The target is DNA ligase (ATP) from Robinsoniella.

Target sequence: MANEEYIVTGYIYKVRNIYSLVLGRYRNGRLLYKGHITLGVSAGVIKTLVPTGRNPFSILPKGNENAIWVAHQVCTVEYIPNTKGAMRQPVFKGMRLDVYPEEVEE

Starting minibinder sequence: SAEERLFYYLSVFAEEAKDSEEAMRAIARIAVQAGISPFSREELARRMGVSEEYLDRLLEAAEEEAEESLRFQ

The two are predicted to dock like this:
């Protein structure tokens, strides 16, 4: 299993206490949209988020029309490593307050 | 240090949370989860723009929530 850091930029309520976090990472000072993480995200995590009302992405990423934008935090996502590309079976593992969001780069 | 980074986050959140009781509760939950020291409470209250008494009530509520969550896991 591998663990990587992502910026938590917002959340989306799905149904019945199921939430997704909106992920980002920096590349050369620009915030890139990195999709959602749902598995492992609890209502308790959502209660530690501070809404800002401000979309941090230059263009609203598709599928985020109902996102609630938050003051940035960092989380760890655990997944099965793939030498050819994307994360396999990603799971939210917790928030990180010992890493600045600006340090989280692709 | 980890404590310096935590206080940076709490300071940023305090600026975003002004006049929002829900956001103030979120900050208290973060502080409880991270284990903020007692003398840091005075500094946090100052940055949040609230009395220490008000912050203590927020922290107590957050501590009760955390304790209840552990009993039902």
């Amino acid at each position: 299993m591998a663990n990587e850091e992502y910026i938590v930029t917002g959340y989306i309520y799905k149904v019945r206490n199921i939430y997704s976090l909106v992920l980002g990472r920096y590349r050369n000072g620009r915030l890139l949209y990195k999709g959602h993480i749902t598995l492992g995200v609890s209502a308790g995590v959502i209660k530690t988020l501070v809404p800002t009302g401000r979309n941090p992405f230059s263009i609203l990423p598709k599928g985020n029309e109902n996102a609630i934008w938050v003051a940035h935090q960092v989380c760890t996502v655990e997944y099965i490593p793939n030498t050819k590309g994307a994360m396999r079976q990603p799971v939210f593992k917790g928030m990180r307050l010992d890493v600045y969001p600006e340090e989280v780069e692709e | 240090s980890a404590e310096e980074r935590l206080f940076y986050y709490l300071s940023v959140f305090a600026e975003e949370a002004k006049d929002s009781e829900e956001a103030m509760r979120a900050i208290a939950r973060i502080a409880v989860q991270a284990g903020i020291s007692p003398f840091s409470r005075e500094e946090l209250a100052r940055r949040m723009g609230v009395s220490e008494e008000y912050l203590d009530r927020l922290l107590e509520a957050a501590e009760e929530e955390a304790e209840e969550s552990l009993r039902f896991q």

Every structure and binding outcome described here is a computed prediction, with no experimental measurement behind it.

## Design 1: A2M, Y8Q, I27V

Introducing A2M, Y8Q and I27V into the starting binder, the first incumbent, sharply decreases predicted affinity. In the incumbent, Y8 on helix 1 rests against target Y100, I27 on helix 2 grazes target V50, and A2 has no lasting contact. The variant cannot be placed reliably on the target, so its contacts are unknown. Losing the aromatic ring beside Y100 is one possible cause, and the starting binder is retained.

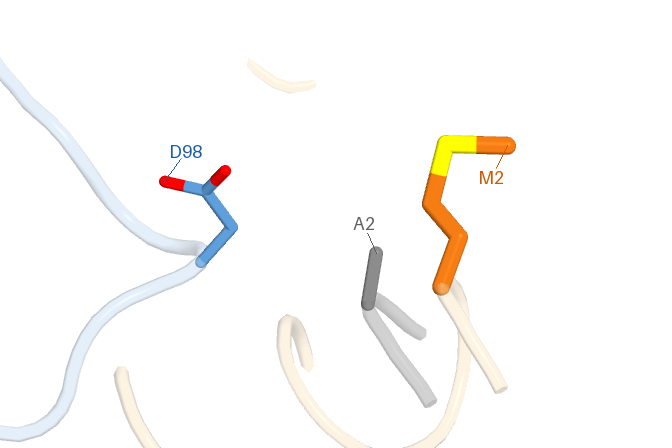
A2M near target D98, superimposed on the incumbent's pose, with the old side chain in gray, the new one in orange and the target in blue. Throughout, dashed lines are the polar contacts of just the one model drawn; the text goes by what most predictions agree on, which may be fewer bonds.

## Design 2: A26W

The single mutation A26W has a strongly negative predicted effect. Binder A26, on helix 2, sits against target T48, and with tryptophan there the model finds no convincing complex. A space that suits a methyl group probably cannot accommodate an indole ring without forcing the helix away from the target. Alanine stays.

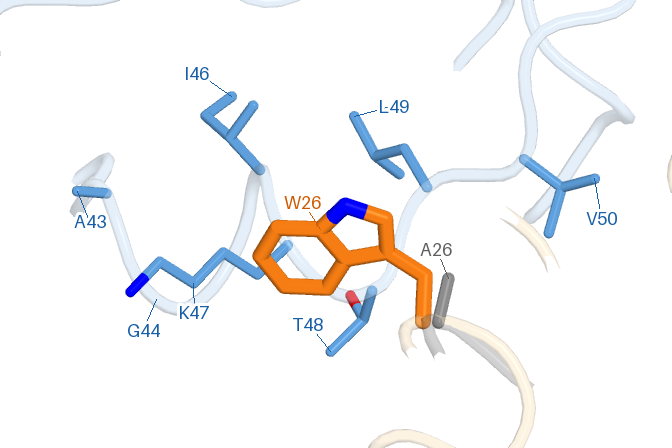
A26W overlaid on the incumbent's pose, among target residues including G44, K47, T48 and V50.

## Design 3: R5K, A23E, I27L

With R5K, A23E and I27L, the design is much less likely to bind, by the model, and is discarded. The incumbent's R5 hydrogen-bonds to the backbone of target D98, lies against D98 and Y100, and forms a salt bridge with E103. Binder A23 and I27 only brush target V50. Lysine keeps the charge of arginine but lacks its flat, branched hydrogen-bonding group, which may matter here. With no dependable structure for the variant, the other mutations remain possible causes too.

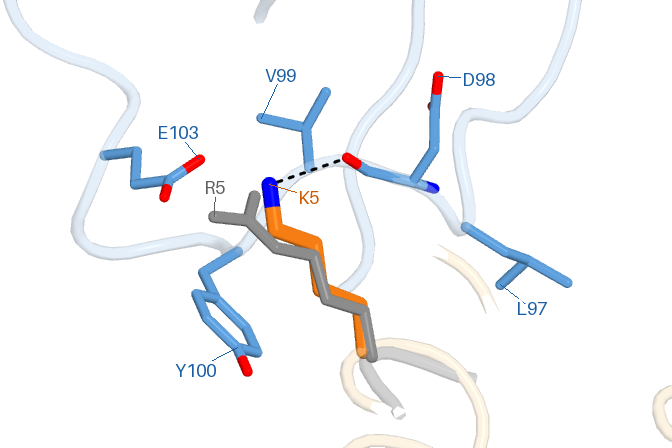
R5K with target L97, D98, V99, Y100 and E103.

## Design 4: R5H, A17E, A23R

R5H, A17E and A23R together are predicted to weaken binding greatly, so the incumbent stands. Binder A17 has no persistent partner and A23 hardly reaches target V50, making R5 the only replaced residue with substantial contacts. Histidine is shorter and mostly uncharged, and plausibly cannot reproduce the interactions with target D98 and E103. This remains an inference, since the variant has no well-defined binding mode.

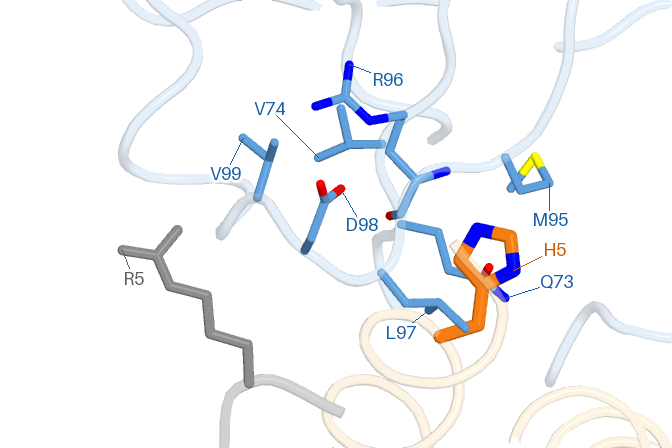
R5H superimposed on the incumbent's pose, with target Q73, V74 and M95 through V99.

## Design 5: I30V

Predicted affinity increases with I30V. Valine at this helix 2 position touches the same target residues as isoleucine, T48 and L97, so the contacts alone do not explain the gain. A side chain shorter by one carbon may simply fit between them more comfortably while remaining nonpolar. This design becomes the incumbent.

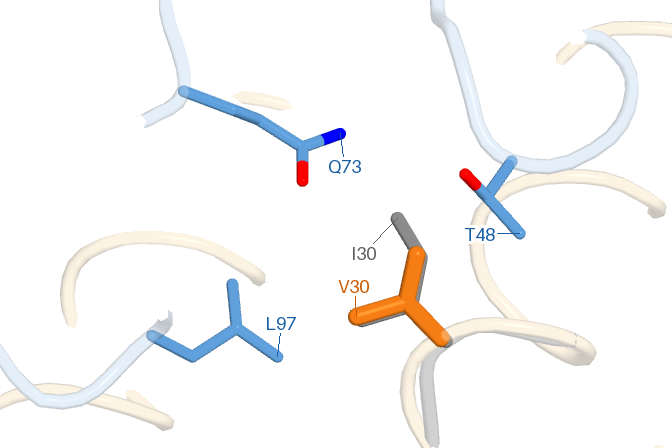
I30V with target T48, Q73 and L97.

## Design 6: Y9N, F13L, V30A

The modelled interface improves when Y9N, F13L and V30A are added. Binder Y9 lies across target Q73, L97, V99 and P101 and hydrogen-bonds to the V99 backbone. N9 gives up that packing but bonds to the backbones of both L97 and V99, a role suited to an amide that can both donate and accept. Binder L13 keeps the contacts of F13 with target A71 and Q73 but loses V50, while A30 only skims target T48, Q73 and L97.

Contacts also appear elsewhere: binder L10 meets target L97, binder E16 meets target A71, and binder I27 settles against target V50. The smaller side chains may let both helices sit closer, although no single mutation can be credited. All three are carried forward.

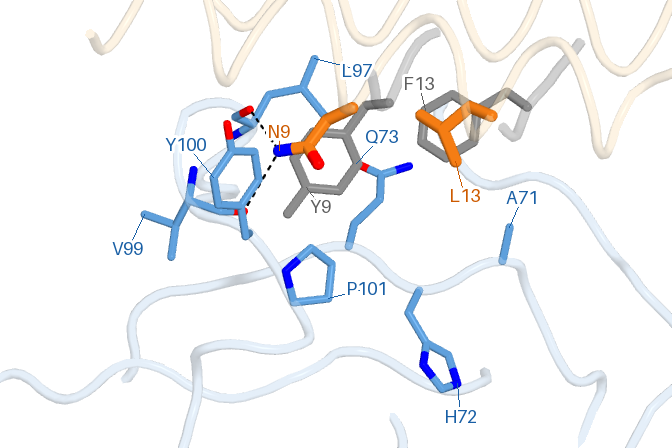
Y9N and F13L with target residues including A71, Q73, L97, V99 and P101.

## Design 7: E4D, N9Q, A30Y

Combining E4D, N9Q and A30Y causes a large decrease in predicted affinity, and the incumbent is kept. No trustworthy complex emerges, but the earlier contacts suggest two explanations. Glutamine extends the amide of binder N9 by one carbon, perhaps misaligning it with the backbone of target L97 and V99. Tyrosine at binder position 30 may crowd target T48 and L97, consistent with the benefit of shortening isoleucine to valine. Binder E4 has no stable contact to lose.

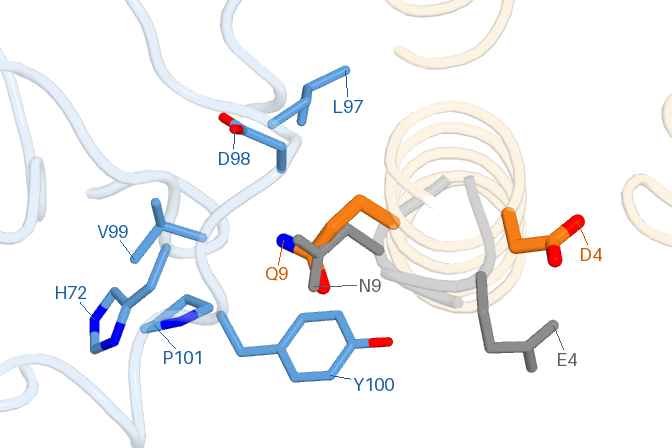
N9Q and E4D with target H72 and L97 through P101.

## Design 8: Y8L

Y8L alone is predicted to weaken binding. Binder L8 still lies against target Y100, and binder A30 even gains contact with target T48, so no partner is simply lost. The likely difference is the quality of the packing, as a flat aromatic ring may complement Y100 better than a branched aliphatic group. Y8 is retained.

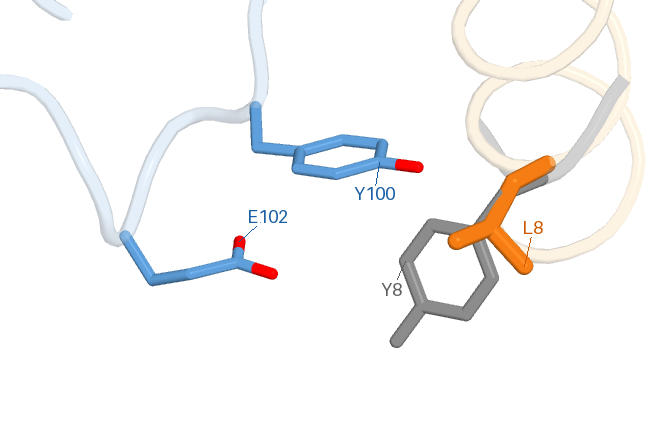
Y8L with target Y100 and E102.

## Design 9: A23K

A23K leaves predicted affinity essentially unchanged. Whereas alanine scarcely reaches target V50, binder K23 rests against it and hydrogen-bonds to the backbone of target P51. The cost of ordering and partly desolvating a flexible, charged side chain may offset these additions. More contacts need not mean a better prediction, and the incumbent remains Design 6.

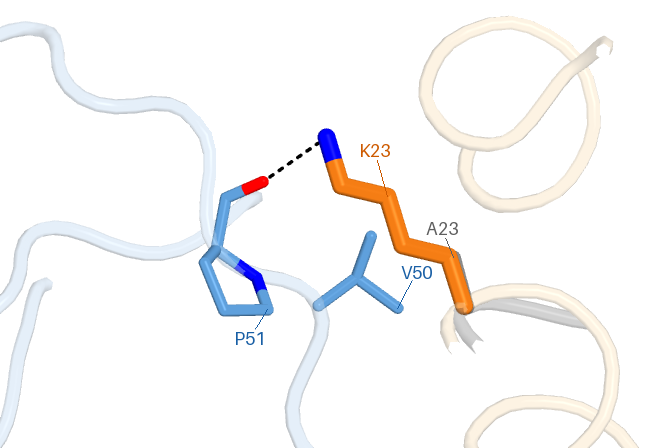
A23K with target V50 and P51.

## Design 10: A2K

The predicted effect of A2K is roughly neutral. Binder A2 makes only glancing contact with target D98, and lysine leans on it more fully, though without a salt bridge despite their opposite charges. A contact so near the binder's N terminus may be too mobile to contribute much. The mutation is not adopted.

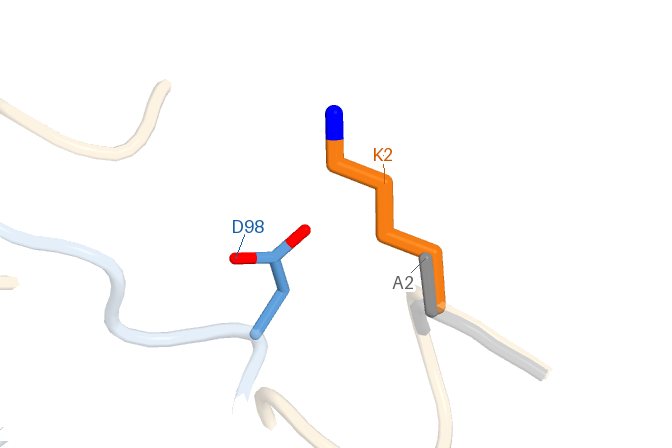
A2K with target D98.

## Design 11: N9D, E16Q, A30V

With N9D, E16Q and A30V, the modelled interface deteriorates severely, and none is kept. The variant's placement is too uncertain to assign contacts. Aspartate lacks the donor group of binder N9 and would bring a negative charge to the backbone of target L97 and V99. Glutamine removes the charge with which binder E16 forms a salt bridge to target R54. Either change could be costly, as could valine at position 30, although Design 5 accommodates it among different neighbors.

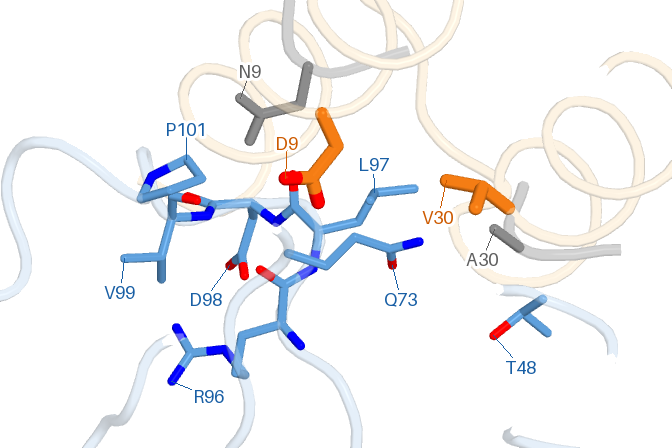
N9D and A30V overlaid on the incumbent's pose, with target residues including T48, Q73, L97 and V99.

## Design 12: R5F, L13Q, I27M

The design carrying R5F, L13Q and I27M is far less likely to bind, by the model, and is set aside. Phenylalanine cannot supply the side-chain hydrogen bond from binder R5 to the target D98 backbone. L13Q makes the residue facing target A71 and Q73 polar, and I27M puts a longer, more flexible chain beside target V50. Without a credible bound structure, these possible penalties cannot be separated.

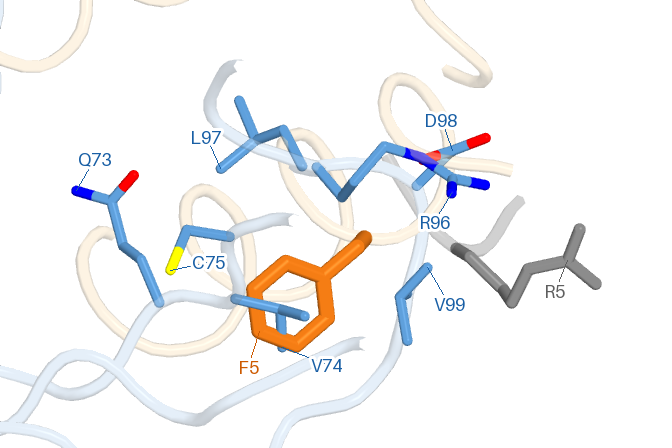
R5F superimposed on the incumbent's pose, with target Q73 through C75 and R96 through V99.

## Design 13: L10F, A23K, S40Q

L10F, A23K and S40Q are jointly predicted to strengthen binding. Binder F10 takes over the contact of leucine with target L97, offering a broader nonpolar face. K23 again lies along target V50 and bonds to the P51 backbone, while position 40, on helix 3, has no sustained target contact before or after. In addition, binder E16 gains contact with target V50, and binder R29 with target T48.

Because A23K alone is neutral on the same incumbent, the gain plausibly involves L10F or cooperation among the mutations, but neither explanation is isolated. All three pass into the new incumbent.

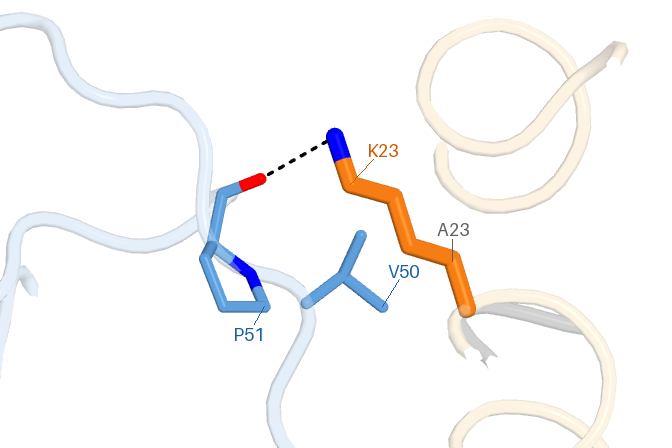
A23K beside target V50 and P51.

## Design 14: A2G, F10S, R29L

Predicted affinity decreases steeply with A2G, F10S and R29L, leaving the incumbent in place. The model cannot settle on a complex. Serine would remove most of the surface that binder F10 presents to target L97. Leucine cannot replace the hydrogen bond from binder R29 to the target K47 backbone, and may also lose its packing against K47 and T48. Glycine could loosen the start of helix 1, so each mutation has a plausible cost.

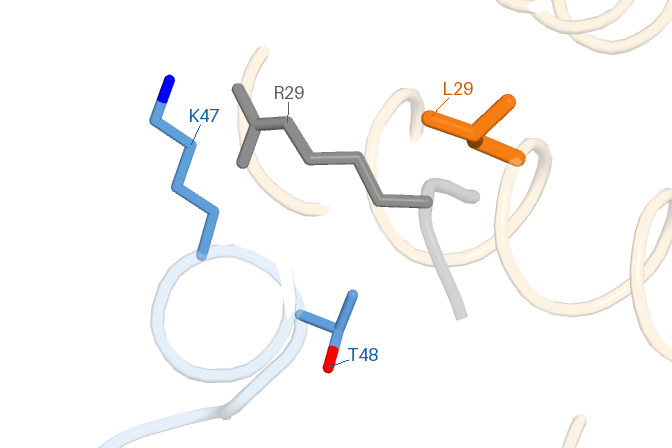
R29L with target K47 and T48.

## Design 15: A2K, D19G, D56N

A2K, D19G and D56N make little difference to predicted binding. Binder positions 19, in a loop, and 56, on helix 4, have no consistent target contact in either design. K2 now lies near the similarly charged target R96, and binder R5 loses its hydrogen bond to the target D98 backbone. Both changes look unfavorable, so the contacts do not account for the neutral result. The incumbent is unchanged.

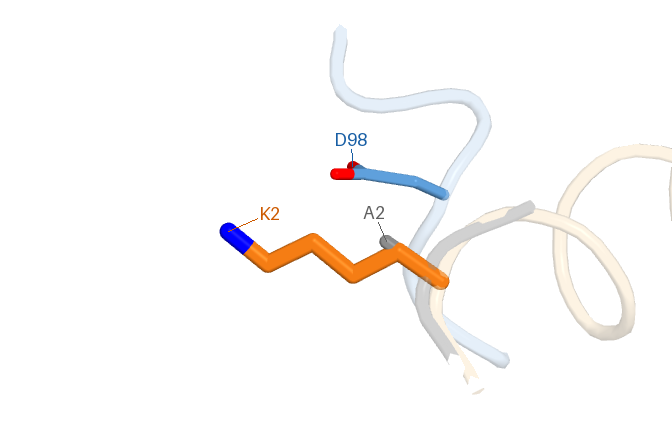
A2K near target D98.

## Design 16: E16A, K23Q, A26E

The predicted effect of E16A, K23Q and A26E is strongly negative, and the design is dropped. Binder E16 spans target V50, T52 and A71 and pairs with R54, for which alanine has neither the reach nor the charge. K23Q alters the residue bonded to the target P51 backbone, and A26E adds bulk and charge against target T48. Crowding there would agree with the A26W result, but no reliable structure is available to confirm it.

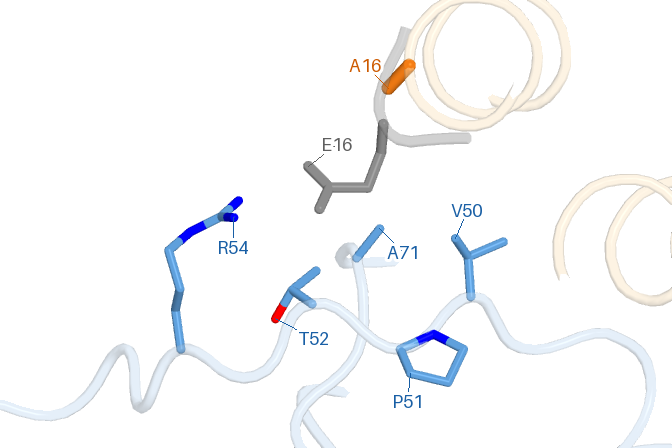
E16A overlaid on the incumbent's pose, with target V50, P51, T52, R54 and A71.

## Design 17: R5H, N9G, K23R

R5H, N9G and K23R are predicted to weaken binding drastically, and the incumbent holds. The variant's position on the target is unresolved. Glycine removes the amide that links binder N9 to target L97 and V99, and it tends to destabilize helices. Histidine at binder position 5 may weaken the hold on the same loop at target D98 and Y100. K23R is chemically milder, though its contribution is unknown.

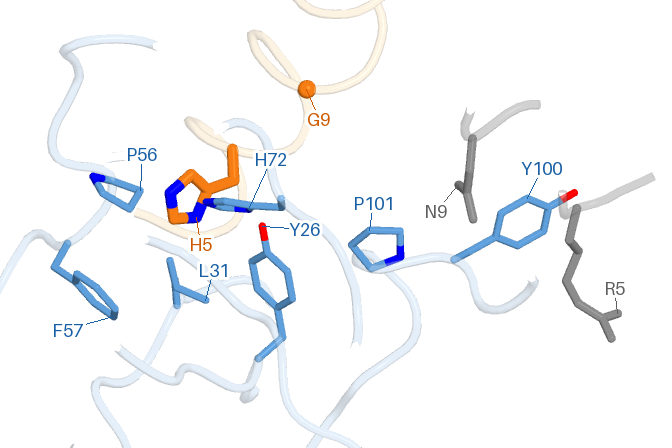
R5H and N9G superimposed on the incumbent's pose, with target residues including H72, Y100 and P101.

## The resulting binder

Design 13 is the best overall, with predicted binding far better than that of the starting sequence. It carries Y9N, L10F, F13L, A23K, I30A and S40Q.

Final sequence: SAEERLFYNFSVLAEEAKDSEEKMRAIARAAVQAGISPFQREELARRMGVSEEYLDRLLEAAEEEAEESLRFQ

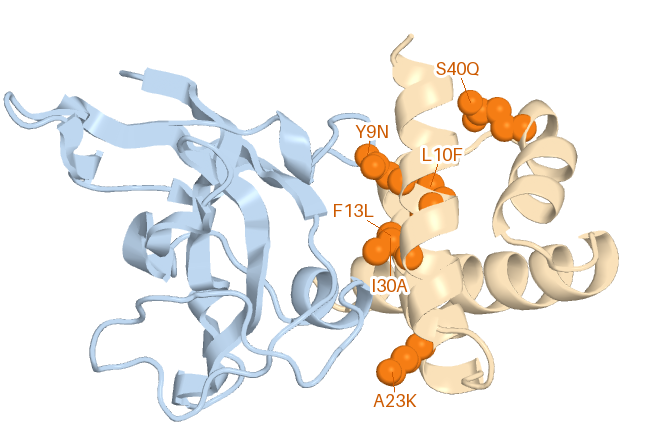
The final complex, with the target in pale blue, the binder in pale orange and the side chains that differ from the start as orange spheres.

The predictions favor a binder whose first helix follows the target loop from L97 to Y100. Binder R5 and N9 supply hydrogen bonds to its backbone, Y8 meets target Y100 with an aromatic ring that outperforms leucine, and F10 provides a large nonpolar side chain against target L97. Farther along, the modelled interface uses a moderately sized hydrophobic residue, L13, against target Q73, and an acidic one, E16, to pair with target R54 while contacting V50, T52 and A71.

On the second helix, the predictions favor small side chains at positions 26 and 30, near target T48. Around them, long polar residues reach the target backbone: binder K23 to P51, R29 to K47 and Q33 to G44, although K23 brings no predicted gain alone. Binder I27 and A34 add nonpolar contacts with target V50 and L97, respectively.

The clearest things to avoid, each tested alone, are tryptophan at binder position 26 and leucine in place of Y8. Designs that replace R5, N9, E16 or R29, put polar residues at positions 10 or 13, or place tyrosine at position 30 are also predicted to bind much more weakly, but that evidence comes from combined mutations and is less certain for any one position.